# Matching a Charged, Strand-Rich Surface: Worked Problems in Antibody Design

The target is the thiamin pyrophosphokinase thiamin-binding domain-containing protein from a Chloroflexota bacterium. The site is mostly β-strand, and it poses a problem of mixed charge. Arg27, Arg51, Arg60 and Arg87 lie close to Glu48, Asp53, Asp61 and Glu78, with small or nonpolar residues such as Val77, Ala82 and Val83 among them. A binder must meet each charge with its opposite and still find somewhere to bury nonpolar surface.

The binder is an antibody Fv, with a heavy and a light chain. Nothing here is measured: the structures are computed, and each reported effect rests on how a structure prediction model judges the interface. Residues are numbered sequentially along each chain.

Target sequence: MLLLAEGPRVSAVRGGTTMRVIRDGERIALEGETGDLVSLVPLGGDAEGVRTDGLRYALRDETLRFARARGVSNEIVERPAAVGLTRGALLVVTSRRRGI

Starting design: VH: EVQLVESGGGLVQPGGSLRLSCSASGFAFRYSEMHWVRQVPGKGLVWISFTYDPRNKIAYADSVRGRFIISRDNAKNTLYLEMNNLRGEDTAVYYCARIRFQLEDWGQGTLVTVSS VL: DIQLTQSPDSLAVSLGERATINCKSSQSLYDSRHQINYLNWYQQRPGQPPRLLIHWASIRESGVPDRFSGSGFGTDFTLTITSLQAEDVAIYYCQQEYKRSFTFGQGTKLEIK

Folding the sequences together gives this model.
């Protein structure tokens, strides 16, 4: 399906998980709470110029490679948290931390 | 609310030492990349150093490398700058700052004067 | 090593008039792959810390009045303040972040004429 996400928000909320897609030049605020897990997954290619705010492991203009064995988990440590990129597409998955 | 408060500035003789502190509150200091930036009176801002614990990254501007030591105490939410072998050109207002997407949160600064 | 040179060093402008501040970089700050000019603008009012006004040449920060605008490309950048107000008295700095290095211009002092 060719999805035209001109509005950047494709979200699904089920069982404490929210999913969003962001693309070239977009920056979004994350809806999760402090302690929630965040996964950043490149879509269709590398995600370039990734920057984050309010996450445990800050990204400061990094490339997230499309071809990798597993994602790197992150965590909201401060609200408001945000993520953005300059080129590519990024799936942003926010999950309630298990056992909270 | 984010707050950064520098302290420890003052008058010191050339060749002397001084330790600056930056007390932080209102954000997750432990996971933040923290910077020192100085401003010589009548001149522009000059970046000095940063520290970021989760990746064990520390860097210095060439002009202070070997004389200044950045450190932090995450239990006390405090950033430090140990300044040794001070020179007249180190006279400046010293700011601590937090990077977000850019350098966005700044303290009020503390004045260091190096003079005979 | 990227140097930023601002002009003028100071200027005086009447209330309600336009102020124009230029910043020239020793190297291009444009990344053609990402289509971004890595040039930011800061305001420092007397006795206050610097405040970010504009990032990436032209994107205004939240809470910054729309009388502030930035433009430019590559090595030449401009900060424009229209309808100047008394609270705009400050020193203005351009700052680059190309390839994760940080350099500030020498500053431009803006005064009311």
């Amino acid at each position: 399906m060719l999805l035209l996400a001109e509005g950047p928000r494709v979200s699904a909320v089920r069982g404490g998980t929210t999913m969003r897609v962001i693309r070239d030049g977009e920056r979004i605020a994350l809806e999760g709470e402090t302690g929630d897990l965040v996964s950043l997954v490149p879509l269709g290619g590398d995600a370039e110029g990734v920057r984050t705010d309010g996450l445990r492991y800050a990204l400061r203009d990094e490339t997230l490679r499309f071809a990798r064995a597993r994602g790197v988990s992150n965590e909201i440590v401060e609200r408001p948290a945000a993520v953005g990129l300059t080129r590519g597409a990024l799936l942003v998955v926010t999950s309630r931390r298990r056992g909270i | 609310e984010v707050q950064l408060v520098e302290s420890g500035g003052g008058l010191v003789q050339p060749g002397g030492s001084l330790r600056l502190s930056c007390s932080a509150s209102g954000f997750a200091f432990r996971y933040s990349e923290m910077h020192w930036v100085r401003q010589v009176p009548g001149k522009g801002l000059v970046w000095i150093s940063f520290t970021y614990d989760p990746r064990n990254k520390i860097a210095y501007a060439d002009s202070v490398r070997g004389r200044f030591i950045i450190s932090r105490d995450n239990a006390k939410n405090t950033l430090y700058l140990e300044m040794n072998n001070l020179r007249g050109e180190d006279t400046a207002v010293y700011y601590c700052a937090r990077i977000r997407f850019q350098l966005e949160d700044w303290g009020q600064g503390t004045l260091v004067t190096v003079s005979s | 090593d990227i140097q930023l040179t601002q002009s003028p060093d100071s200027l005086a402008v009447s209330l309600g008039e336009r102020a124009t501040i230029n910043c020239k970089s020793s190297q291009s700050l444009y990344d053609s792959r990402h289509q971004i000019n890595y040039l930011n603008w800061y305001q420092q009012r007397p006795g206050q810390p610097p405040r970010l006004l504009i990032h990436w040449a032209s994107i205004r920060e939240s809470g910054v009045p729309d009388r502030f605008s930035g433009s430019g490309f590559g090595t030449d950048f401009t900060l424009t303040i229209t309808s100047l107000q008394a609270e705009d008295v400050a020193i203005y700095y351009c700052q680059q972040e190309y390839k994760r290095s940080f350099t500030f211009g020498q500053g431009t002092k803006l005064e009311i004429k």

Each mutant is built on the current lead, which at first is the starting design.

## Light R33S and light H34R

Problem: Is there any binding penalty from light R33S combined with light H34R, two neighbours in CDR-L1?

Solution: None; the pair is a predicted bonus, and both substitutions are carried forward. Before the change, light Arg33 pairs with target Glu48 but sits near the like charge of target Arg87, while light His34 hydrogen-bonds to Glu48. In the mutant, Ser33 keeps a hydrogen bond to Glu48, and Arg34 forms a salt bridge with target Asp61 and a hydrogen bond to Thr63. Light Tyr38 also gains a hydrogen bond to Asp61. A likely reason is the new positive charge facing Asp61, though the two substitutions are not separated.

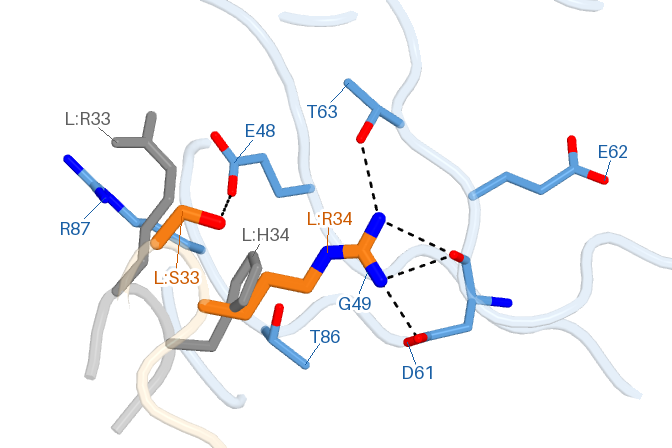
Close-up of light H34R and light R33S near target Glu48, Asp61, Thr63 and Arg87, with old side chains gray, new ones orange and target residues blue. Throughout, dashed lines are the polar contacts of just the one model drawn; the text follows the consensus of the predictions, so the two can differ.

## Heavy Y52R and light Y38F

Problem: With heavy Y52R (CDR-H2) and light Y38F (CDR-L1), is binding to the target tightened or loosened?

Solution: Loosened, and by a large margin, the model predicts; the current lead stays. Heavy Tyr52 packs on target Ala58 and hydrogen-bonds to its backbone, whereas Arg52 packs on target Arg60 instead. Light Tyr38 hydrogen-bonds to target Asp61, and Phe38 makes only slight contact with Arg51. Light Arg34 also loses its hydrogen bonds to Asp61 and Thr63. Part of the cost probably comes from phenylalanine lacking the hydroxyl that tyrosine offers Asp61.

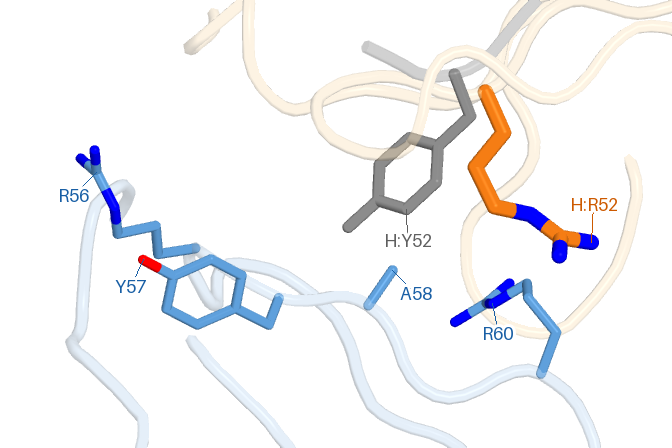
Close-up of heavy Y52R near target Arg56, Tyr57, Ala58 and Arg60.

## Heavy P54V, heavy I99E and light R100Y

Problem: Does the trio of heavy P54V (CDR-H2), heavy I99E (CDR-H3) and light R100Y (CDR-L3) reduce the binder's affinity for the target?

Solution: Yes, the predicted reduction is large, and the trio is dropped. In the current lead, heavy Pro54 lies lightly against target Arg56 and Tyr57, heavy Ile99 grazes target Arg60, and light Arg100 packs on Arg60. The model cannot place this mutant with confidence, so there are no new contacts to read. The old ones do not explain so large a loss, especially as a glutamate near Arg60 might have seemed welcome.

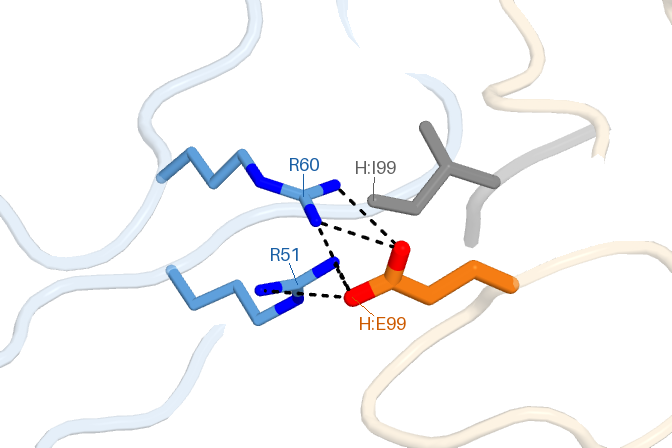
Close-up of heavy I99E near target Arg51 and Arg60.

## Heavy R55I and heavy F101Y

Problem: Characterise the effect of heavy R55I (CDR-H2) with heavy F101Y (CDR-H3) on binding to the target.

Solution: Strongly unfavourable: binding is predicted to suffer badly, and the current lead is kept. Heavy Arg55 forms a salt bridge with target Glu62, which isoleucine cannot do. Heavy Phe101 is the most deeply engaged residue, packing on target Arg27, Arg51, Thr52, Asp53, Ala82 and Val83. Its tyrosine replacement adds a polar hydroxyl to that crowded spot, which may be unwelcome. The mutant has no dependable pose, and the two effects cannot be told apart.

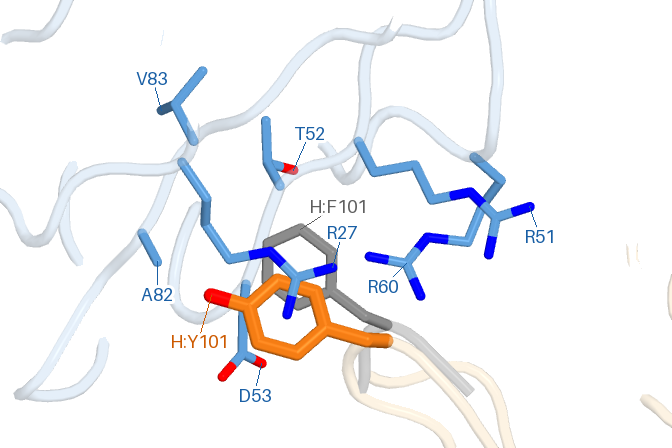
Close-up of heavy F101Y, laid onto the earlier design's pose, near target Arg27, Arg51, Asp53, Ala82 and Val83.

## Light R34N and light Y38F

Problem: Statement: light R34N with light Y38F, both in CDR-L1, would impair recognition of the target. True?

Solution: True; recognition is predicted to be severely impaired, and neither substitution is retained. Light Arg34 and light Tyr38 both engage target Asp61, the first through a salt bridge and the second through a hydrogen bond. Asparagine is neutral and phenylalanine has no hydroxyl, so the mutant probably leaves Asp61 poorly satisfied. This is inferred from the old contacts, since the new pose is too uncertain to read.

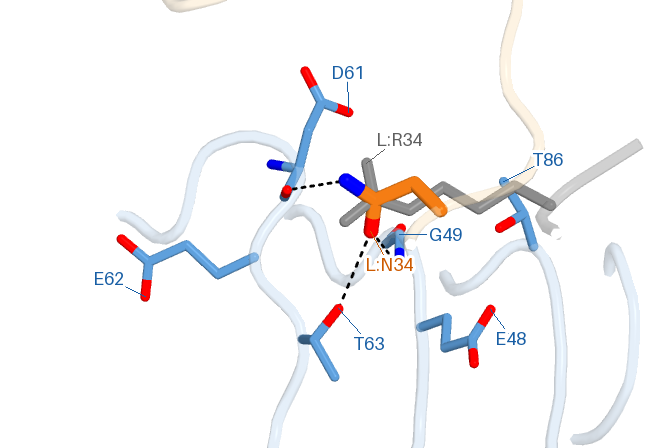
Close-up of light R34N near target Glu48, Gly49, Asp61, Thr63 and Thr86.

## Heavy A28T, heavy P54Q and heavy R100L

Problem: Is there any binding penalty from heavy A28T (CDR-H1), heavy P54Q (CDR-H2) and heavy R100L (CDR-H3) together?

Solution: Yes, a heavy predicted penalty, so the current lead is unchanged. Heavy Ala28 packs on target Val77, and its backbone hydrogen-bonds to Glu78. Pro54 makes only light contact. Heavy Arg100 forms a salt bridge with target Asp53, and leucine, being uncharged, cannot replace it. That lost charge is a plausible contributor, but the trio is tested only as a group and yields no trustworthy pose.

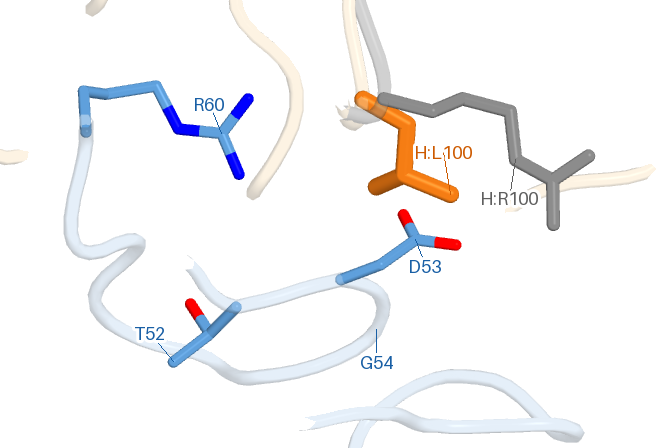
Close-up of heavy R100L, laid onto the earlier design's pose, near target Thr52, Asp53, Gly54 and Arg60.

## Heavy R55K, light R34G and light W56D

Problem: With heavy R55K (CDR-H2), light R34G (CDR-L1) and light W56D (CDR-L2), is binding to the target tightened or loosened?

Solution: Loosened, according to the prediction, and the trio is set aside. Heavy Lys55 keeps the salt bridge with target Glu62. Light Gly34 has no side chain to reach Asp61 and retains only a backbone hydrogen bond to Thr86. Light Trp56 packs on target Arg51 and Thr86, while Asp56 makes only faint contact with Arg27 and Arg51. The missing positive charge opposite Asp61 is a likely part of the loss.

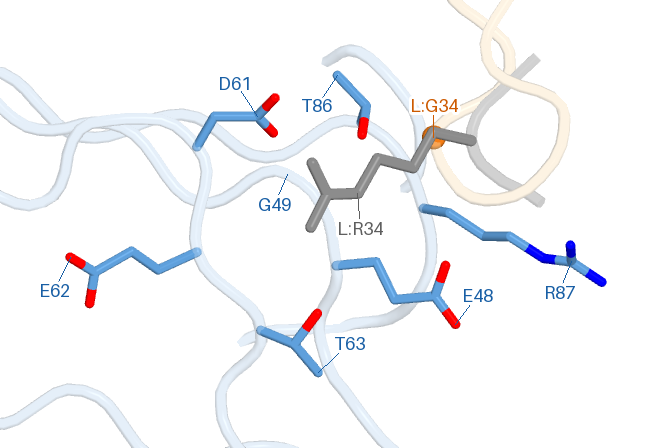
Close-up of light R34G near target Glu48, Asp61, Thr63 and Thr86.

## Heavy F27K and light R34A

Problem: Does heavy F27K (CDR-H1) with light R34A (CDR-L1) reduce the binder's affinity for the target?

Solution: Yes, by a large predicted amount, and the current lead remains. Heavy Phe27 only skims target Glu78, so little contact is at stake there. Light Arg34 has more to lose: alanine is too short and uncharged to pair with target Asp61, which probably matters here. The model settles on no reliable pose for the mutant, so the share due to Lys27 is unknown.

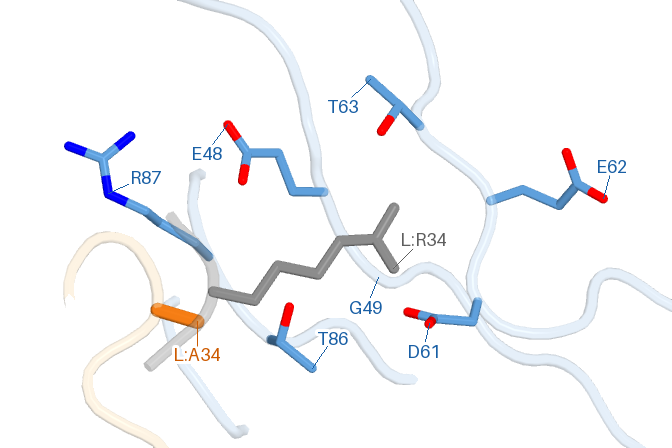
Close-up of light R34A near target Glu48, Asp61, Thr63 and Thr86.

## Heavy A28P and heavy Y31K

Problem: Characterise the effect of heavy A28P with heavy Y31K, both in CDR-H1, on binding to the target.

Solution: Very unfavourable: the model expects binding to suffer greatly, and both are discarded. Heavy Ala28 packs on target Val77 and hydrogen-bonds through its backbone to Glu78. Heavy Tyr31 packs on target Arg56 and Val77 and hydrogen-bonds to Arg56. Lysine would bring a positive charge towards Arg56, a probable source of repulsion. With no firm pose for the mutant, the part played by Pro28 stays open.

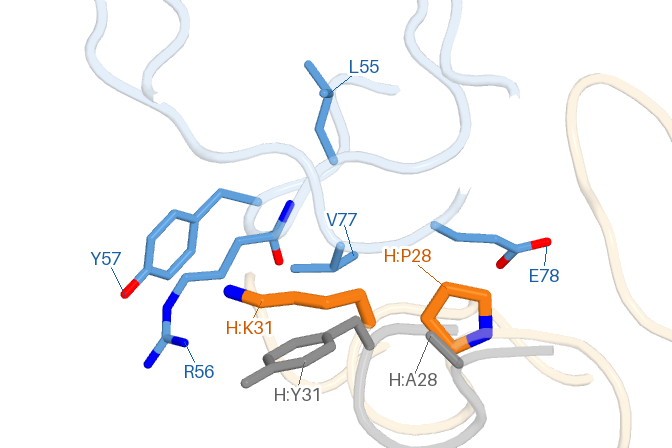
Close-up of heavy Y31K and heavy A28P, laid onto the earlier design's pose, near target Arg56, Val77 and Glu78.

## Heavy E33Y and light S32D

Problem: Statement: heavy E33Y (CDR-H1) with light S32D (CDR-L1) would impair recognition of the target. True?

Solution: True, and the predicted impairment is large; the current lead holds. Heavy Tyr33 actually gains packing on target Ala58 and Arg60, where Glu33 makes only slight contact with Arg60. Light Asp32 finds no lasting partner. Elsewhere, heavy Arg100 loses its backbone hydrogen bond to Arg60, and light Arg100 no longer packs there. Removing a negative charge beside Arg60 may contribute, but the contacts do not fully account for the size of the loss.

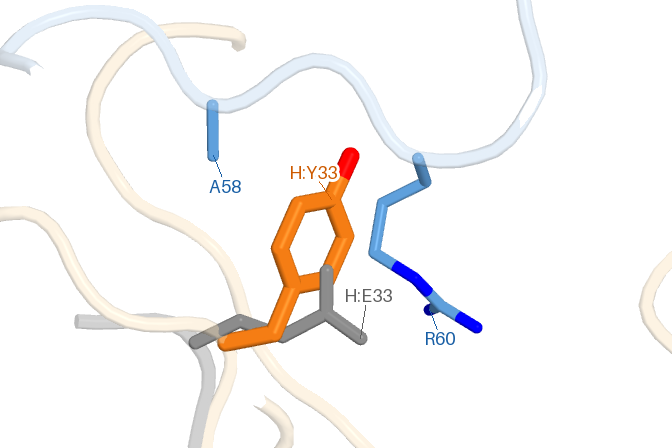
Close-up of heavy E33Y near target Ala58 and Arg60.

## Heavy Q102F, light S33R and light W56E

Problem: Is there any binding penalty from heavy Q102F (CDR-H3), light S33R (CDR-L1) and light W56E (CDR-L2)?

Solution: None; the trio is a predicted bonus, and all three substitutions join the current lead. Heavy Phe102 packs on target Arg51, which Gln102 scarcely meets. Light Arg33 returns and forms a salt bridge with target Glu48, replacing the serine's hydrogen bond. Light Glu56 gives up tryptophan's packing on Arg51 and Thr86. Opposite charges at Glu48 may help, but no single substitution can claim the gain.

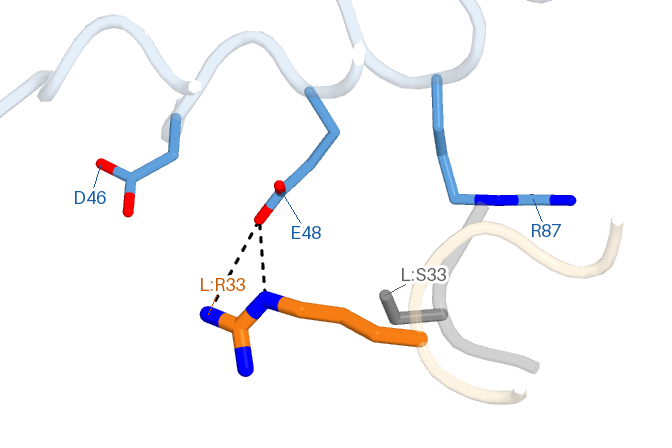
Close-up of light S33R near target Asp46, Glu48 and Arg87.

## Heavy F101Y and light Q35M

Problem: With heavy F101Y (CDR-H3) and light Q35M (CDR-L1), is binding to the target tightened or loosened?

Solution: Loosened, and the predicted drop is large; the current lead is untouched. Heavy Tyr101 keeps its backbone hydrogen bond to target Arg51 but loses packing on Thr52, Val83 and Gly84. Light Gln35 hydrogen-bonds to target Arg87, and Met35 only brushes it. Tyrosine's added polarity probably suits this packed spot less well than phenylalanine, though the methionine may share the blame.

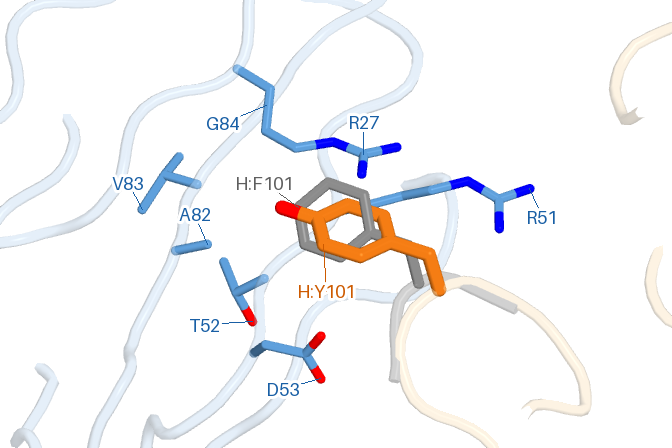
Close-up of heavy F101Y near target Arg27, Arg51, Thr52, Ala82, Val83 and Gly84.

## Light R34K, light I36V and light E56W

Problem: Does the trio of light R34K, light I36V (both CDR-L1) and light E56W (CDR-L2) reduce the binder's affinity for the target?

Solution: No, the prediction is that it raises it, and all three are carried forward. Light Lys34 gives up Arg34's contacts with target Glu48 and Thr63 but keeps the salt bridge with Asp61, and its backbone hydrogen-bonds to Thr86. Light Val36 still packs on Thr86. Light Trp56 restores packing on Arg51 and Thr86. Lysine's retained positive charge probably explains why this change at position 34 is tolerated; the source of the gain itself is not isolated.

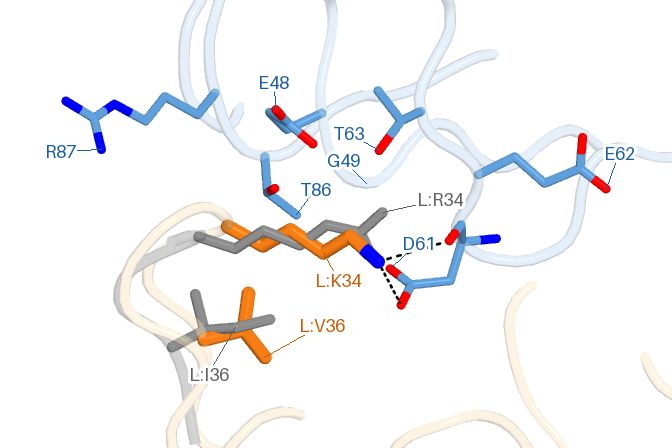
Close-up of light R34K and light I36V near target Glu48, Asp61, Thr63 and Thr86.

## Heavy Y31R and heavy R55I

Problem: Characterise the effect of heavy Y31R (CDR-H1) with heavy R55I (CDR-H2) on binding to the target.

Solution: Markedly unfavourable: binding is predicted to suffer a large loss, and the current lead survives. Heavy Tyr31 packs on target Arg56 and Val77, whereas Arg31 sits near Arg56 with the same charge, a likely source of repulsion. Heavy Arg55 by now touches the target only lightly, and Ile55 has no lasting contact. Nearby, Ala28 loses Val77, Tyr52 loses its hydrogen bond to the Ala58 backbone, and Pro54 loses Tyr57.

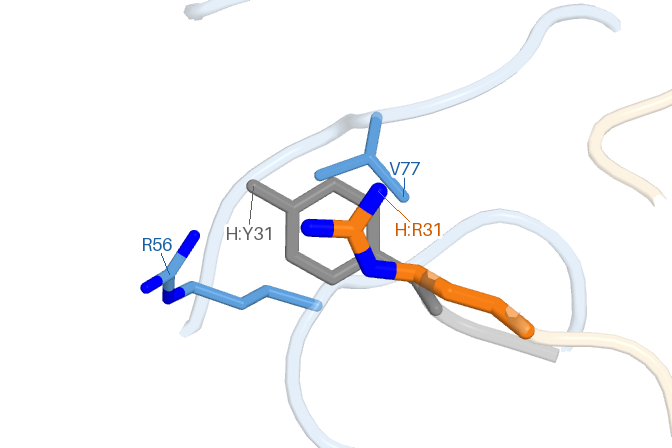
Close-up of heavy Y31R near target Arg56 and Val77.

## Light Y38R and light W56L

Problem: Statement: light Y38R (CDR-L1) with light W56L (CDR-L2) would impair recognition of the target. True?

Solution: True, recognition is predicted to be impaired, and neither substitution is adopted. Light Arg38 forms its own salt bridge with target Asp61 but sits near the like charge of Arg51. Meanwhile light Lys34 loses its salt bridge with Asp61 and its hydrogen bond to Thr86. Light Leu56 grazes Thr86 where Trp56 packed on both Arg51 and Thr86. One reading is that a second positive charge competes for Asp61 rather than adding to the first.

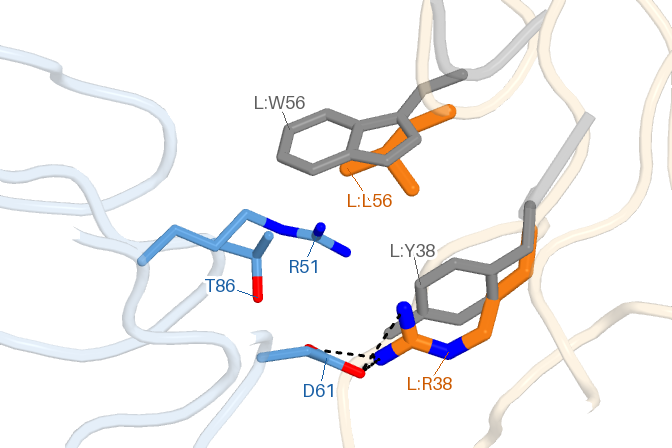
Close-up of light Y38R and light W56L near target Arg51, Asp61 and Thr86.

## The best design

The best design is the lead formed by light R34K, light I36V and light E56W. Relative to the start, it carries heavy Q102F, light H34K and light I36V; light Arg33 and light Trp56 are back to their starting identities. It is predicted to be far better than the starting design, with a confident interface.

Final design: VH: EVQLVESGGGLVQPGGSLRLSCSASGFAFRYSEMHWVRQVPGKGLVWISFTYDPRNKIAYADSVRGRFIISRDNAKNTLYLEMNNLRGEDTAVYYCARIRFFLEDWGQGTLVTVSS VL: DIQLTQSPDSLAVSLGERATINCKSSQSLYDSRKQVNYLNWYQQRPGQPPRLLIHWASIRESGVPDRFSGSGFGTDFTLTITSLQAEDVAIYYCQQEYKRSFTFGQGTKLEIK

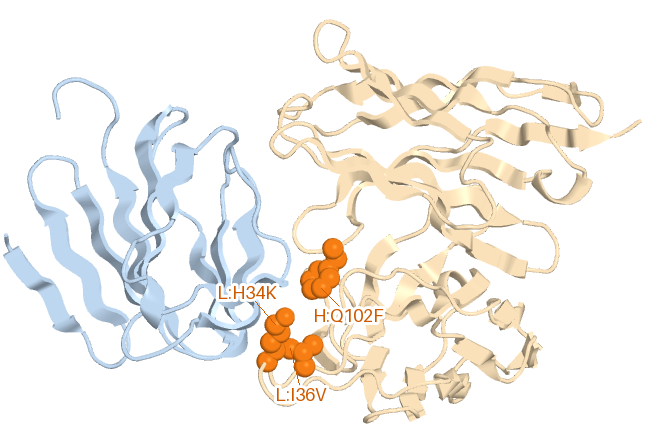
The whole final complex, with the target pale blue, the binder pale orange and the side chains that differ from the start shown as orange spheres.

## What this target wants from a binder

The predictions favor a positive side chain at light position 34, opposite target Asp61. Arginine and lysine both appear in improved leads, while asparagine, glycine and alanine appear only in losing groups. Light Tyr38 is best kept beside it, since phenylalanine and arginine both accompany losses.

At heavy position 101, the predictions favor phenylalanine, buried among Arg27, Arg51, Ala82 and Val83; tyrosine accompanies a large loss twice. Heavy Tyr31 suits Arg56 and Val77, and a positive charge there is best avoided. Heavy Arg100, paired with Asp53, and heavy Tyr52, at Ala58, also look worth keeping, though each was changed only once and in company.

Other positions call for more caution. Light position 33 accepts serine or arginine in improved groups. At light position 56, tryptophan gives the broadest contact in the final design, and aspartate and leucine accompany losses, yet glutamate once arrived with a gain. Heavy Phe102 adds packing on Arg51, but its own contribution was never isolated. Across the site, the broad lesson is to match charge with opposite charge, keep like charges apart, and leave the central aromatic residue alone.